# Designing a minibinder against an Actinomycetota peroxiredoxin

The target is a peroxiredoxin from Actinomycetota.

Target sequence: MAIKVGDPAPDFTIPDQHGRPTTLSEVNSPTLIVFFPAAFTPVCQSELAALREADLRGTTVLAISCDSPYALRAFAESEGLPFALLSDFWPHGDVARAYGAFHADRGIAGRLSVLVDGAGVVRARWESPAGQAREVSEYLGAIAVLERA

Starting binder sequence: MTAAERVQRYLDYFQRRAEELEDTDPDAAELLREFRESMRRSFEVLYVYEGPSDEEILEYLERMLAALQRIYDRLAGRSGGRYERWEDL

Predicted starting complex, target first:
Amino acid sequence: MAIKVGDPAPDFTIPDQHGRPTTLSEVNSPTLIVFFPAAFTPVCQSELAALREADLRGTTVLAISCDSPYALRAFAESEGLPFALLSDFWPHGDVARAYGAFHADRGIAGRLSVLVDGAGVVRARWESPAGQAREVSEYLGAIAVLERA
Amino acid sequence: MTAAERVQRYLDYFQRRAEELEDTDPDAAELLREFRESMRRSFEVLYVYEGPSDEEILEYLERMLAALQRIYDRLAGRSGGRYERWEDL
């Protein structure tokens, strides 16, 4: 079921690319959750590189796919990604399902992004077809609005 | 050999190597199975959703293999006489 603006963000605890547990409710900052289909693909590489270069003004990035942690670590090192890549590998796609981002026919996450404020409330969401990149400028606009609130 | 056939060769290699290591280095075997699954998924996404040329597929294959090899070498290490550079396969 799709989440909507104003909903509490579903909580989760899943490992980052180093195997360290990351719990959404313990992140004490606005958080941009970026689901993506798979590491080592051109669209997600360009999206995550754009996030690497953007000034997100202290917003934590959690990039989530159904890849295993070691594959995500290889990807992050290869692309110089400084933020957390979280593994929704096991139970497969459970976090993506909770957000309405799981594509069961192929076992991957879709391109859903969710901006969560410091109180755990969904403030914005964006979704693109699997072959279309999401735009960082949209995130920056929403982050600026969140800062003024 | 098509780009797809080359990708399949590496998927088969990871599976075969994991089976060879199952009894002697089960952690390395598990790592190779996870790499195989991630490679399979990534190239499925490429083929189904992103429409790359064969040249683009081979470029991403090379980058993925190099990145996975670095992790593998760090975690599993090289055993005397068993080192293989995956790009040479």
């Amino acid at each position: 079921m799709a989440i909507k603006v104003g909903d509490p963000a579903p909580d989760f605890t899943i490992p980052d690319q180093h195997g360290r547990p990351t719990t959404l409710s313990e992140v004490n900052s606005p958080t941009l959750i970026v689901f993506f289909p798979a590491a080592f693909t051109p669209v997600c590489q360009s999206e995550l590189a754009a996030l690497r270069e953007a000034d997100l003004r202290g917003t934590t990035v959690l990039a989530i796919s159904c890849d295993s942690p070691y594959a995500l670590r290889a990807f992050a090192e290869s692309e110089g990604l400084p933020f957390a890549l979280l593994s929704d590998f096991w139970p497969h796609g459970d976090v993506a399902r909770a957000y309405g981002a799981f594509h069961a026919d192929r076992g991957i996450a879709g391109r859903l992004s969710v901006l969560v404020d410091g109180a755990g409330v969904v403030r914005a969401r964006w979704e693109s077809p699997a072959g279309q990149a999401r735009e960082v400028s949209e995130y920056l606009g929403a982050i600026a609005v969140l800062e003024r609130a | 050999m098509t780009a797809a056939e080359r990708v399949q060769r590496y998927l088969d290699y990871f599976q075969r190597r994991a089976e060879e290591l199952e009894d002697t280095d089960p952690d390395a075997a598990e790592l190779l199975r996870e790499f195989r699954e991630s490679m399979r998924r990534s190239f499925e996404v490429l083929y189904v959703y992103e429409g790359p040329s064969d040249e683009e597929i081979l470029e991403y294959l090379e980058r993925m293999l190099a990145a996975l090899q670095r992790i593998y070498d760090r975690l599993a290490g090289r055993s005397g006489g068993r080192y293989e550079r995956w790009e040479d396969l």

All structures and outcomes here are computed predictions, not measurements.

## Helix 2 and the adjoining loop

Design 1 combines L31I, Y49D and R82P. In binder helix 2, Leu31 touches target Tyr70, and Tyr49 touches target Arg106 and Ala130; loop residue Arg82 has no steady partner. Adding these replacements should make binding tighter, and the design becomes the incumbent, the best so far and the basis for further changes. Ile31 keeps its contact, Pro82 makes none, and Asp49 forms a salt bridge with Arg106. That charge pairing may explain the gain, though it is not tested alone.

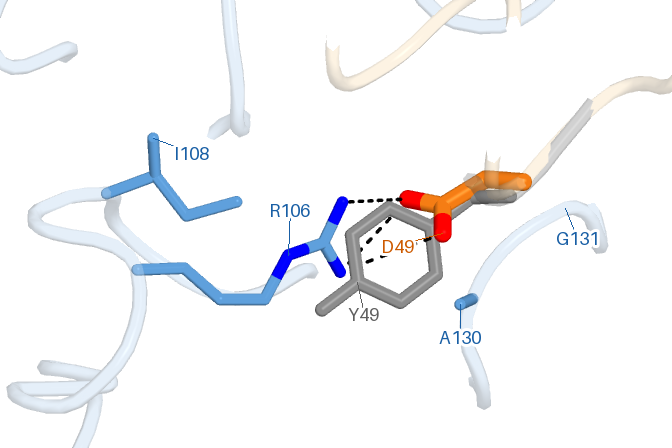
Y49D near target Arg106 and Ala130, with the old side chain gray, the new one orange and target residues blue. Only one of the repeated predictions is pictured each time, with dashes for its possible hydrogen bonds; the text counts only contacts that most of the models share.

Design 2 pairs F35H with E50M. Phe35, in helix 2, rests against target Tyr70. Loop residue Glu50 touches target Pro42 and Val43, hydrogen-bonds to the Val43 backbone and pairs with Arg111. When modeled, the complex is greatly destabilized. No reliable binding geometry emerges; a more polar ring at 35 or the lost charge at 50 could be responsible.

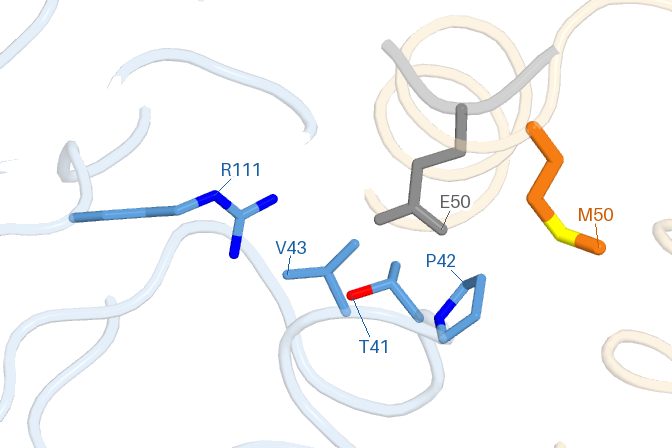
E50M beside target Pro42, Val43 and Arg111.

Design 3 introduces S38K, E44L and Y60R. In helix 2, Ser38 hydrogen-bonds to target Asp67 and Glu44 pairs with target Arg106; in helix 3, Tyr60 touches target Pro42. Following these replacements, the binder is predicted to bind far less tightly. Its placement becomes uncertain. All three add net positive charge, which may be unwelcome near the target's arginines.

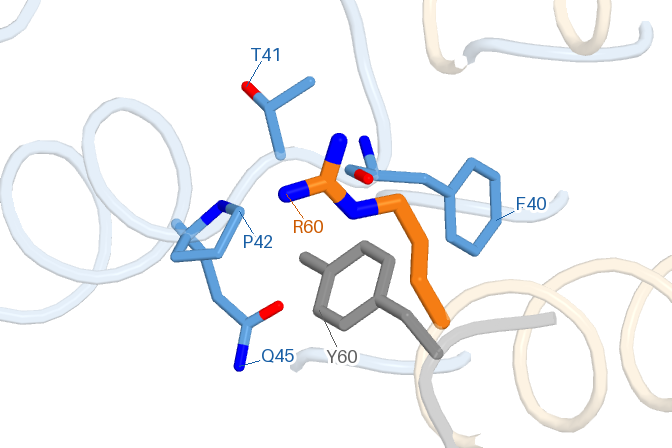
Y60R, overlaid on the earlier pose, near target Phe40 and Pro42.

Design 4 carries E34L and E50Q. Glu34, in helix 2, lies against target Ser68 and Tyr70, while Glu50 contacts target Pro42, Val43 and Arg111. Adding this pair should weaken binding. Leu34 also reaches target Phe89, but Gln50 only grazes Pro42, and binder Asp49 switches from Arg106 to Arg111. The extra nonpolar contact apparently cannot offset this rearrangement.

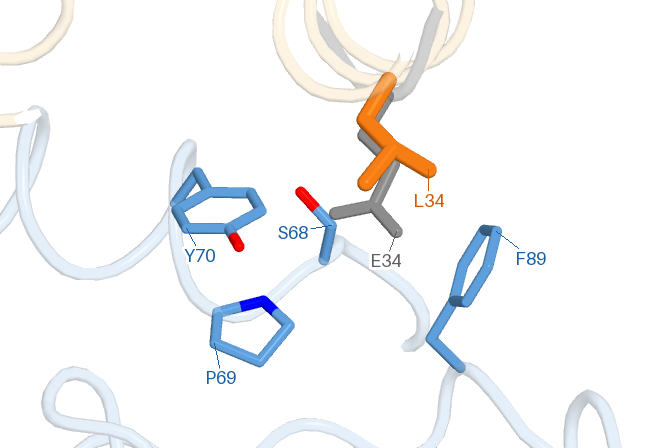
E34L beside target Ser68, Tyr70 and Phe89.

## The middle of helix 2

Design 5 makes the single replacement F35R, at the ring touching target Tyr70. The modeled complex is strongly destabilized, with no dependable arrangement of the chains. As histidine also appears in a much poorer design, this position probably needs a large nonpolar side chain.

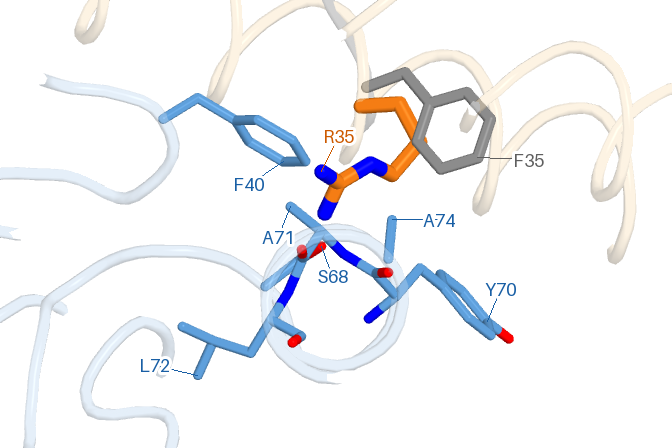
F35R, overlaid on the earlier pose, near target Phe40 and Tyr70.

Design 6 reverses a charge with R41E. Binder Arg41 hydrogen-bonds to target His92 and the Gly107 backbone. Following the replacement, predicted binding is far weaker. The binder has no well-defined position, plausibly because glutamate cannot donate the hydrogen bonds that arginine supplies.

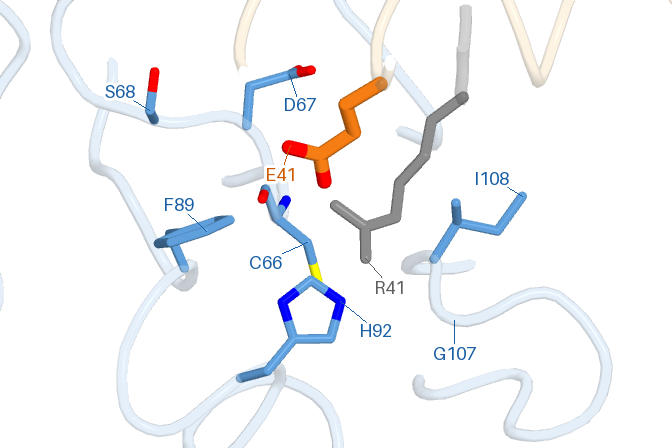
R41E near target His92, Gly107 and Ile108.

Design 7 tests V45T, where valine nestles against target Pro37, Ala38 and Thr41. This replacement should make binding much weaker. Thr45 keeps the same neighbors, although binder Asp49, Glu50 and Arg63 lose contacts. Threonine resembles valine in shape, so the likely cost is burying a hydroxyl in a largely nonpolar site.

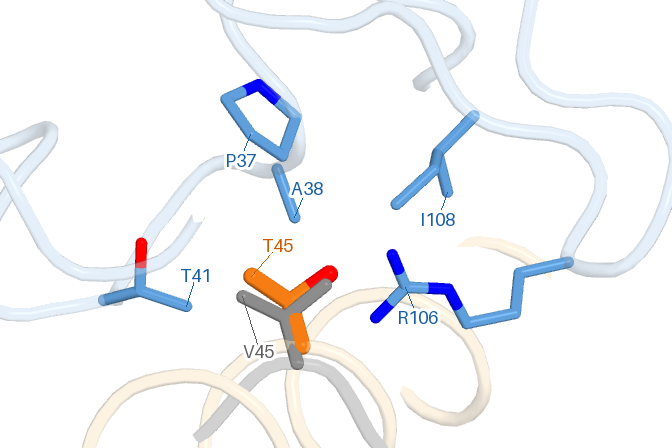
V45T among target Pro37, Ala38 and Thr41.

Design 8 joins E34L to A67V. Glu34 touches target Ser68 and Tyr70, and Ala67, in helix 3, fits against target Phe40 and Ala74. When the pair is modeled, the complex is severely destabilized and its geometry is unresolved. Leu34 still allowed a defined complex in design 4, so crowding by Val67 is a reasonable suspect.

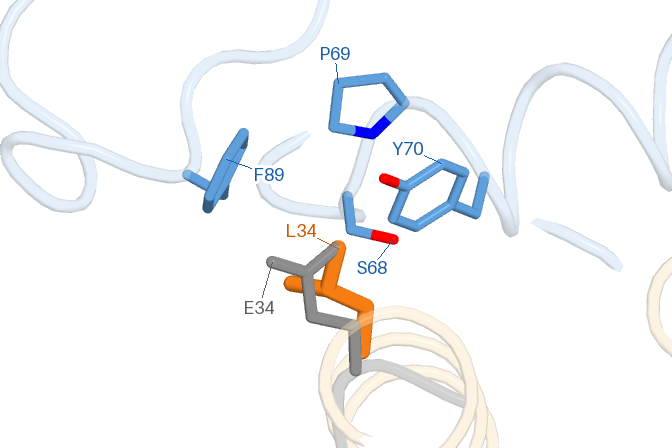
E34L, overlaid on the earlier pose, near target Ser68, Tyr70 and Phe89.

## Helix 3 and its neighbors

Design 9 shortens a helix 3 side chain with I71V, where isoleucine touches target Arg73 and Ala74. Following this replacement, the binder is expected to bind more tightly and becomes the incumbent. Val71 keeps both partners, and binder Arg63 loses its hydrogen bond to target Gln45. The contacts do not explain the gain; the smaller residue may simply fit more easily.

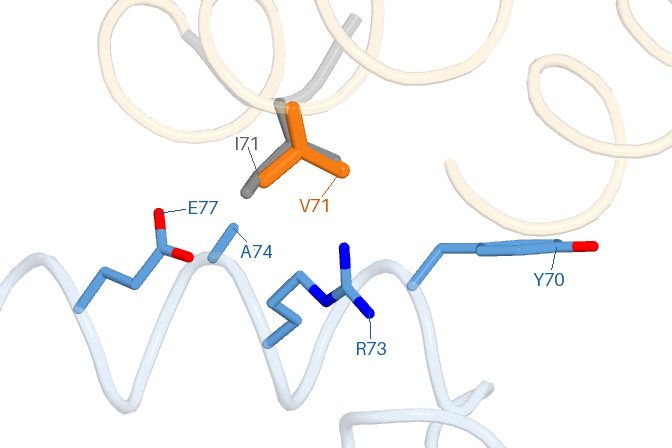
I71V beside target Arg73 and Ala74.

Design 10 combines E50A and R74W. Glu50 touches target Pro42 and Val43 and pairs with Arg111. Binder Arg74, in helix 3, pairs with target Glu77 but lies near the like-charged Arg73. Adding both replacements should weaken binding greatly. Ala50 makes no lasting contact, Trp74 leans on Arg73, and binder Asp49 takes up Arg111. Relieving the repulsion seems not to repay the lost interactions.

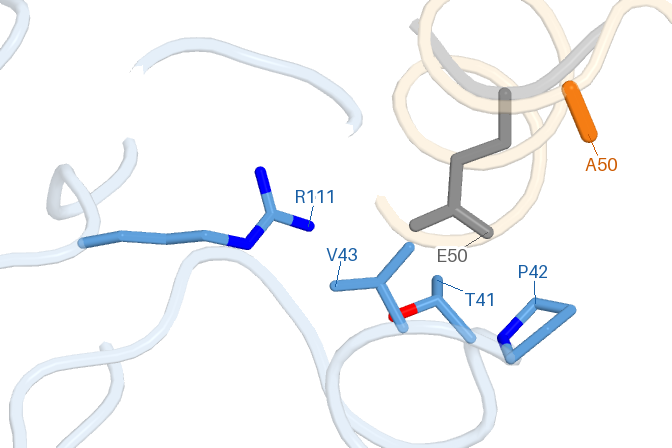
E50A near target Pro42, Val43 and Arg111.

Design 11 introduces R78K at a helix 3 position with no steady target partner. The modeled complex is essentially unaffected, and the incumbent stays. Lys78 also makes no lasting contact, as suits a conservative exchange outside the interface.

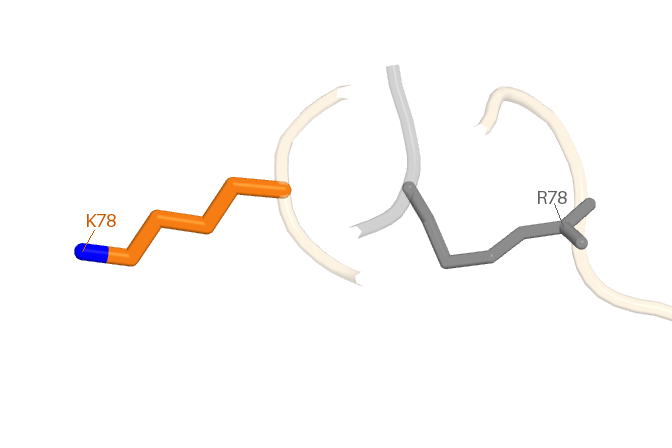
R78K, with the old binder overlaid on the new pose and no target residue close enough to draw.

Design 12 pairs R41E with M64A. Arg41 now bonds to the target Gly107 backbone and touches Ile108; Met64, in helix 3, touches target Phe40. Following these replacements, the binder should bind far less tightly. Glu41 disengages, while Ala64 still meets Phe40. R41E was damaging alone and could account for the result, leaving the effect of M64A unknown.

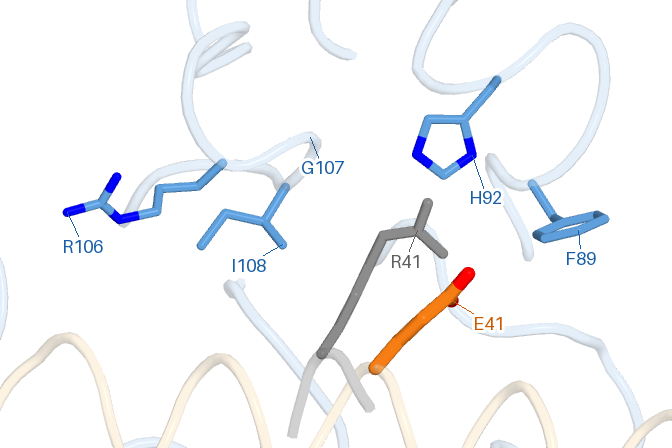
R41E near target Gly107 and Ile108.

Design 13 enlarges two residues with Y60W and A67M. Tyr60 touches target Pro42, and Ala67 touches target Phe40 and Ala74. Adding them should make binding much weaker. Trp60 trades Pro42 for a hydrogen bond to the Phe40 backbone, and Met67 trades Ala74 for Ser78. Contacts disappear on both binder helices, suggesting that the added bulk disturbs the fit.

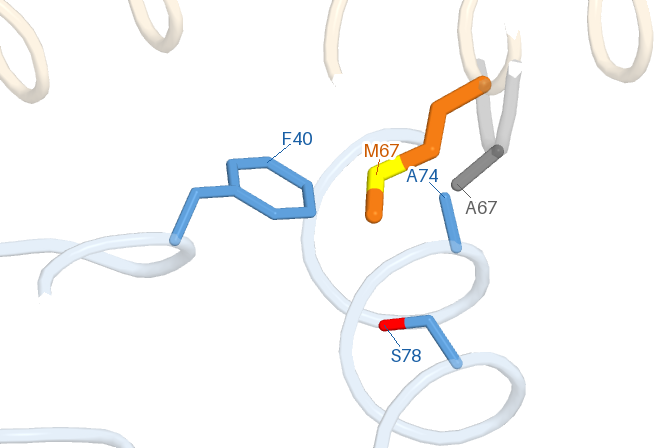
A67M beside target Phe40, Ala74 and Ser78.

Design 14 brings together F35P, Y60W and L68I. Phe35 touches target Tyr70, Tyr60 touches target Pro42, and Leu68, in helix 3, only brushes target Ala71 and Ala74. In the model, the complex is greatly destabilized and no trustworthy placement remains. Proline removes the aromatic ring and may disrupt helix 2, though the other replacements could contribute.

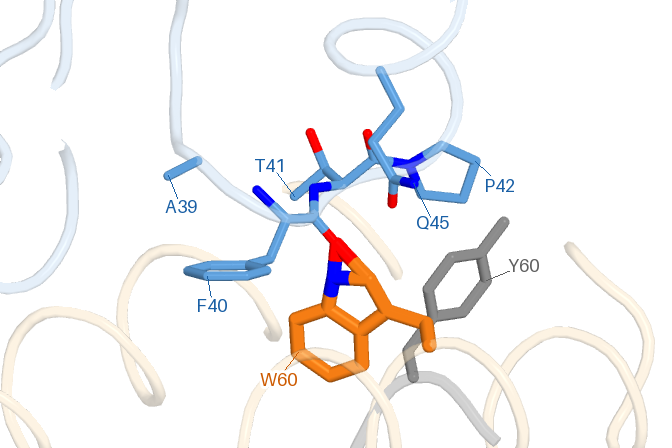
Y60W near target Phe40 and Pro42.

Design 15 tests L75E, at a helix 3 leucine touching target Tyr70. Following it, the binder is predicted to bind about as tightly as the incumbent, which is retained. Glu75 keeps that contact and pairs with target Arg73, but binder Glu34 and Ser38 lose contacts. The gains and losses may cancel.

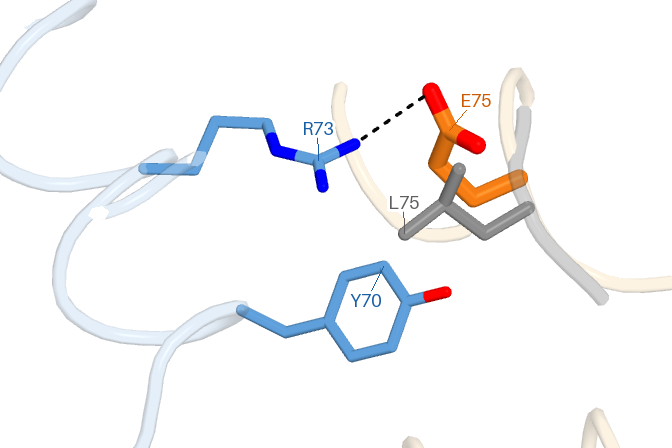
L75E beside target Tyr70 and Arg73.

## Around target Phe40 and Tyr70

Design 16 combines E34D and S38T. Glu34 touches target Ser68, Tyr70 and Phe89, while Ser38 hydrogen-bonds to target Asp67 and the Ser68 backbone. Adding these conservative replacements should make binding far weaker. Asp34 retains only Tyr70, and Thr38 exchanges the hydrogen bonds for contact with target Phe40 and Ala71. Reach and branching appear to matter even when the functional groups are preserved.

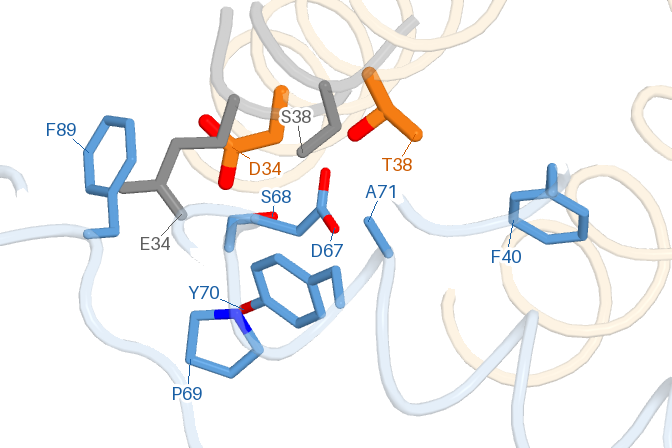
E34D and S38T near target Asp67, Ser68, Tyr70 and Phe89.

Design 17 carries D27L and Y60M. Asp27, in helix 2, has no steady partner, and Tyr60 touches target Pro42. When modeled, the complex is stabilized, making this the incumbent. Leu27 grazes target Tyr70, and Met60 settles against target Phe40 and Thr41. Binder Glu30 and Glu34 gain hydrogen bonds to Tyr70 and Ser68, respectively, while Glu50 loses its salt bridge. Flexible methionine may let the helices seat better, but Leu27 could share the credit.

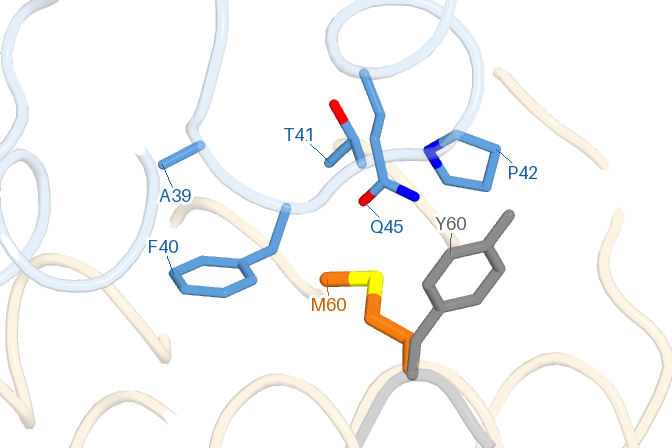
Y60M beside target Phe40, Thr41 and Pro42.

Design 18 introduces S42A and M64Q. Ser42, in helix 2, hydrogen-bonds to the target Ala39 backbone, and Met64 touches target Phe40. Following these replacements, the binder is expected to bind less tightly. Ala42 makes only glancing contacts, and Gln64 sets a polar amide against Phe40. Either the missing hydrogen bond or the poorer nonpolar match could explain the decline.

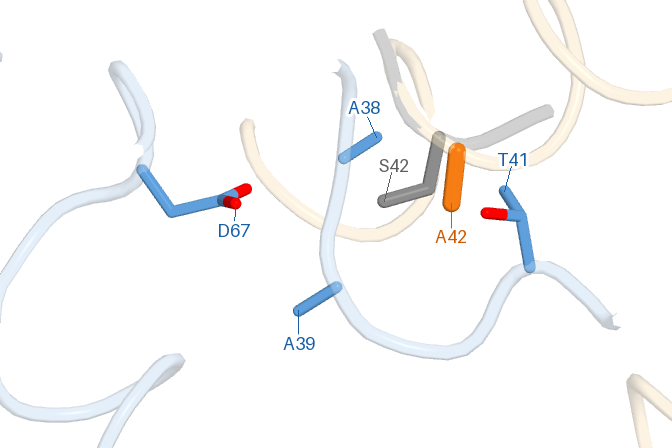
S42A near target Ala38, Ala39 and Thr41.

## The interface as a whole

Design 17 is the best overall, carrying D27L, L31I, Y49D, Y60M, I71V and R82P. Its interface is confidently modeled, and its predicted binding is far better than that of the starting binder.

Final binder sequence: MTAAERVQRYLDYFQRRAEELEDTDPLAAEILREFRESMRRSFEVLYVDEGPSDEEILEMLERMLAALQRVYDRLAGRSGGPYERWEDL

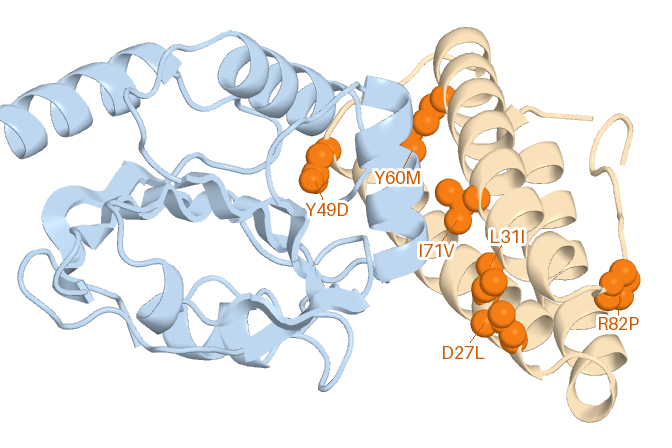
The final complex, with the target pale blue, the binder pale orange and side chains that differ from the start as orange spheres.

The predictions favor nonpolar binder residues over the target's hydrophobic patches: Ile31 and Phe35 at Tyr70, Val45 at Pro37 and Ala38, and Met60 and Met64 at Phe40. Compact Ala67 and Val71 suit the surface around target Ala74.

They also favor precisely placed polar groups: binder Glu34 reaching Ser68, small Ser38 and Ser42 bonding to Asp67 and the target backbone, Arg41 donating to Gly107, and Asp49 pairing with Arg106. Binder Glu50 appears worth keeping against Pro42 and Val43, even without its salt bridge. Positions 75 and 78 tolerate the replacements tried.

The clearest things to avoid, each tested alone, are arginine at binder position 35, glutamate at 41 and threonine at 45. Combined replacements suggest, less firmly, avoiding extra bulk at 38, 60 and 67 and keeping the glutamates at 34 and 50.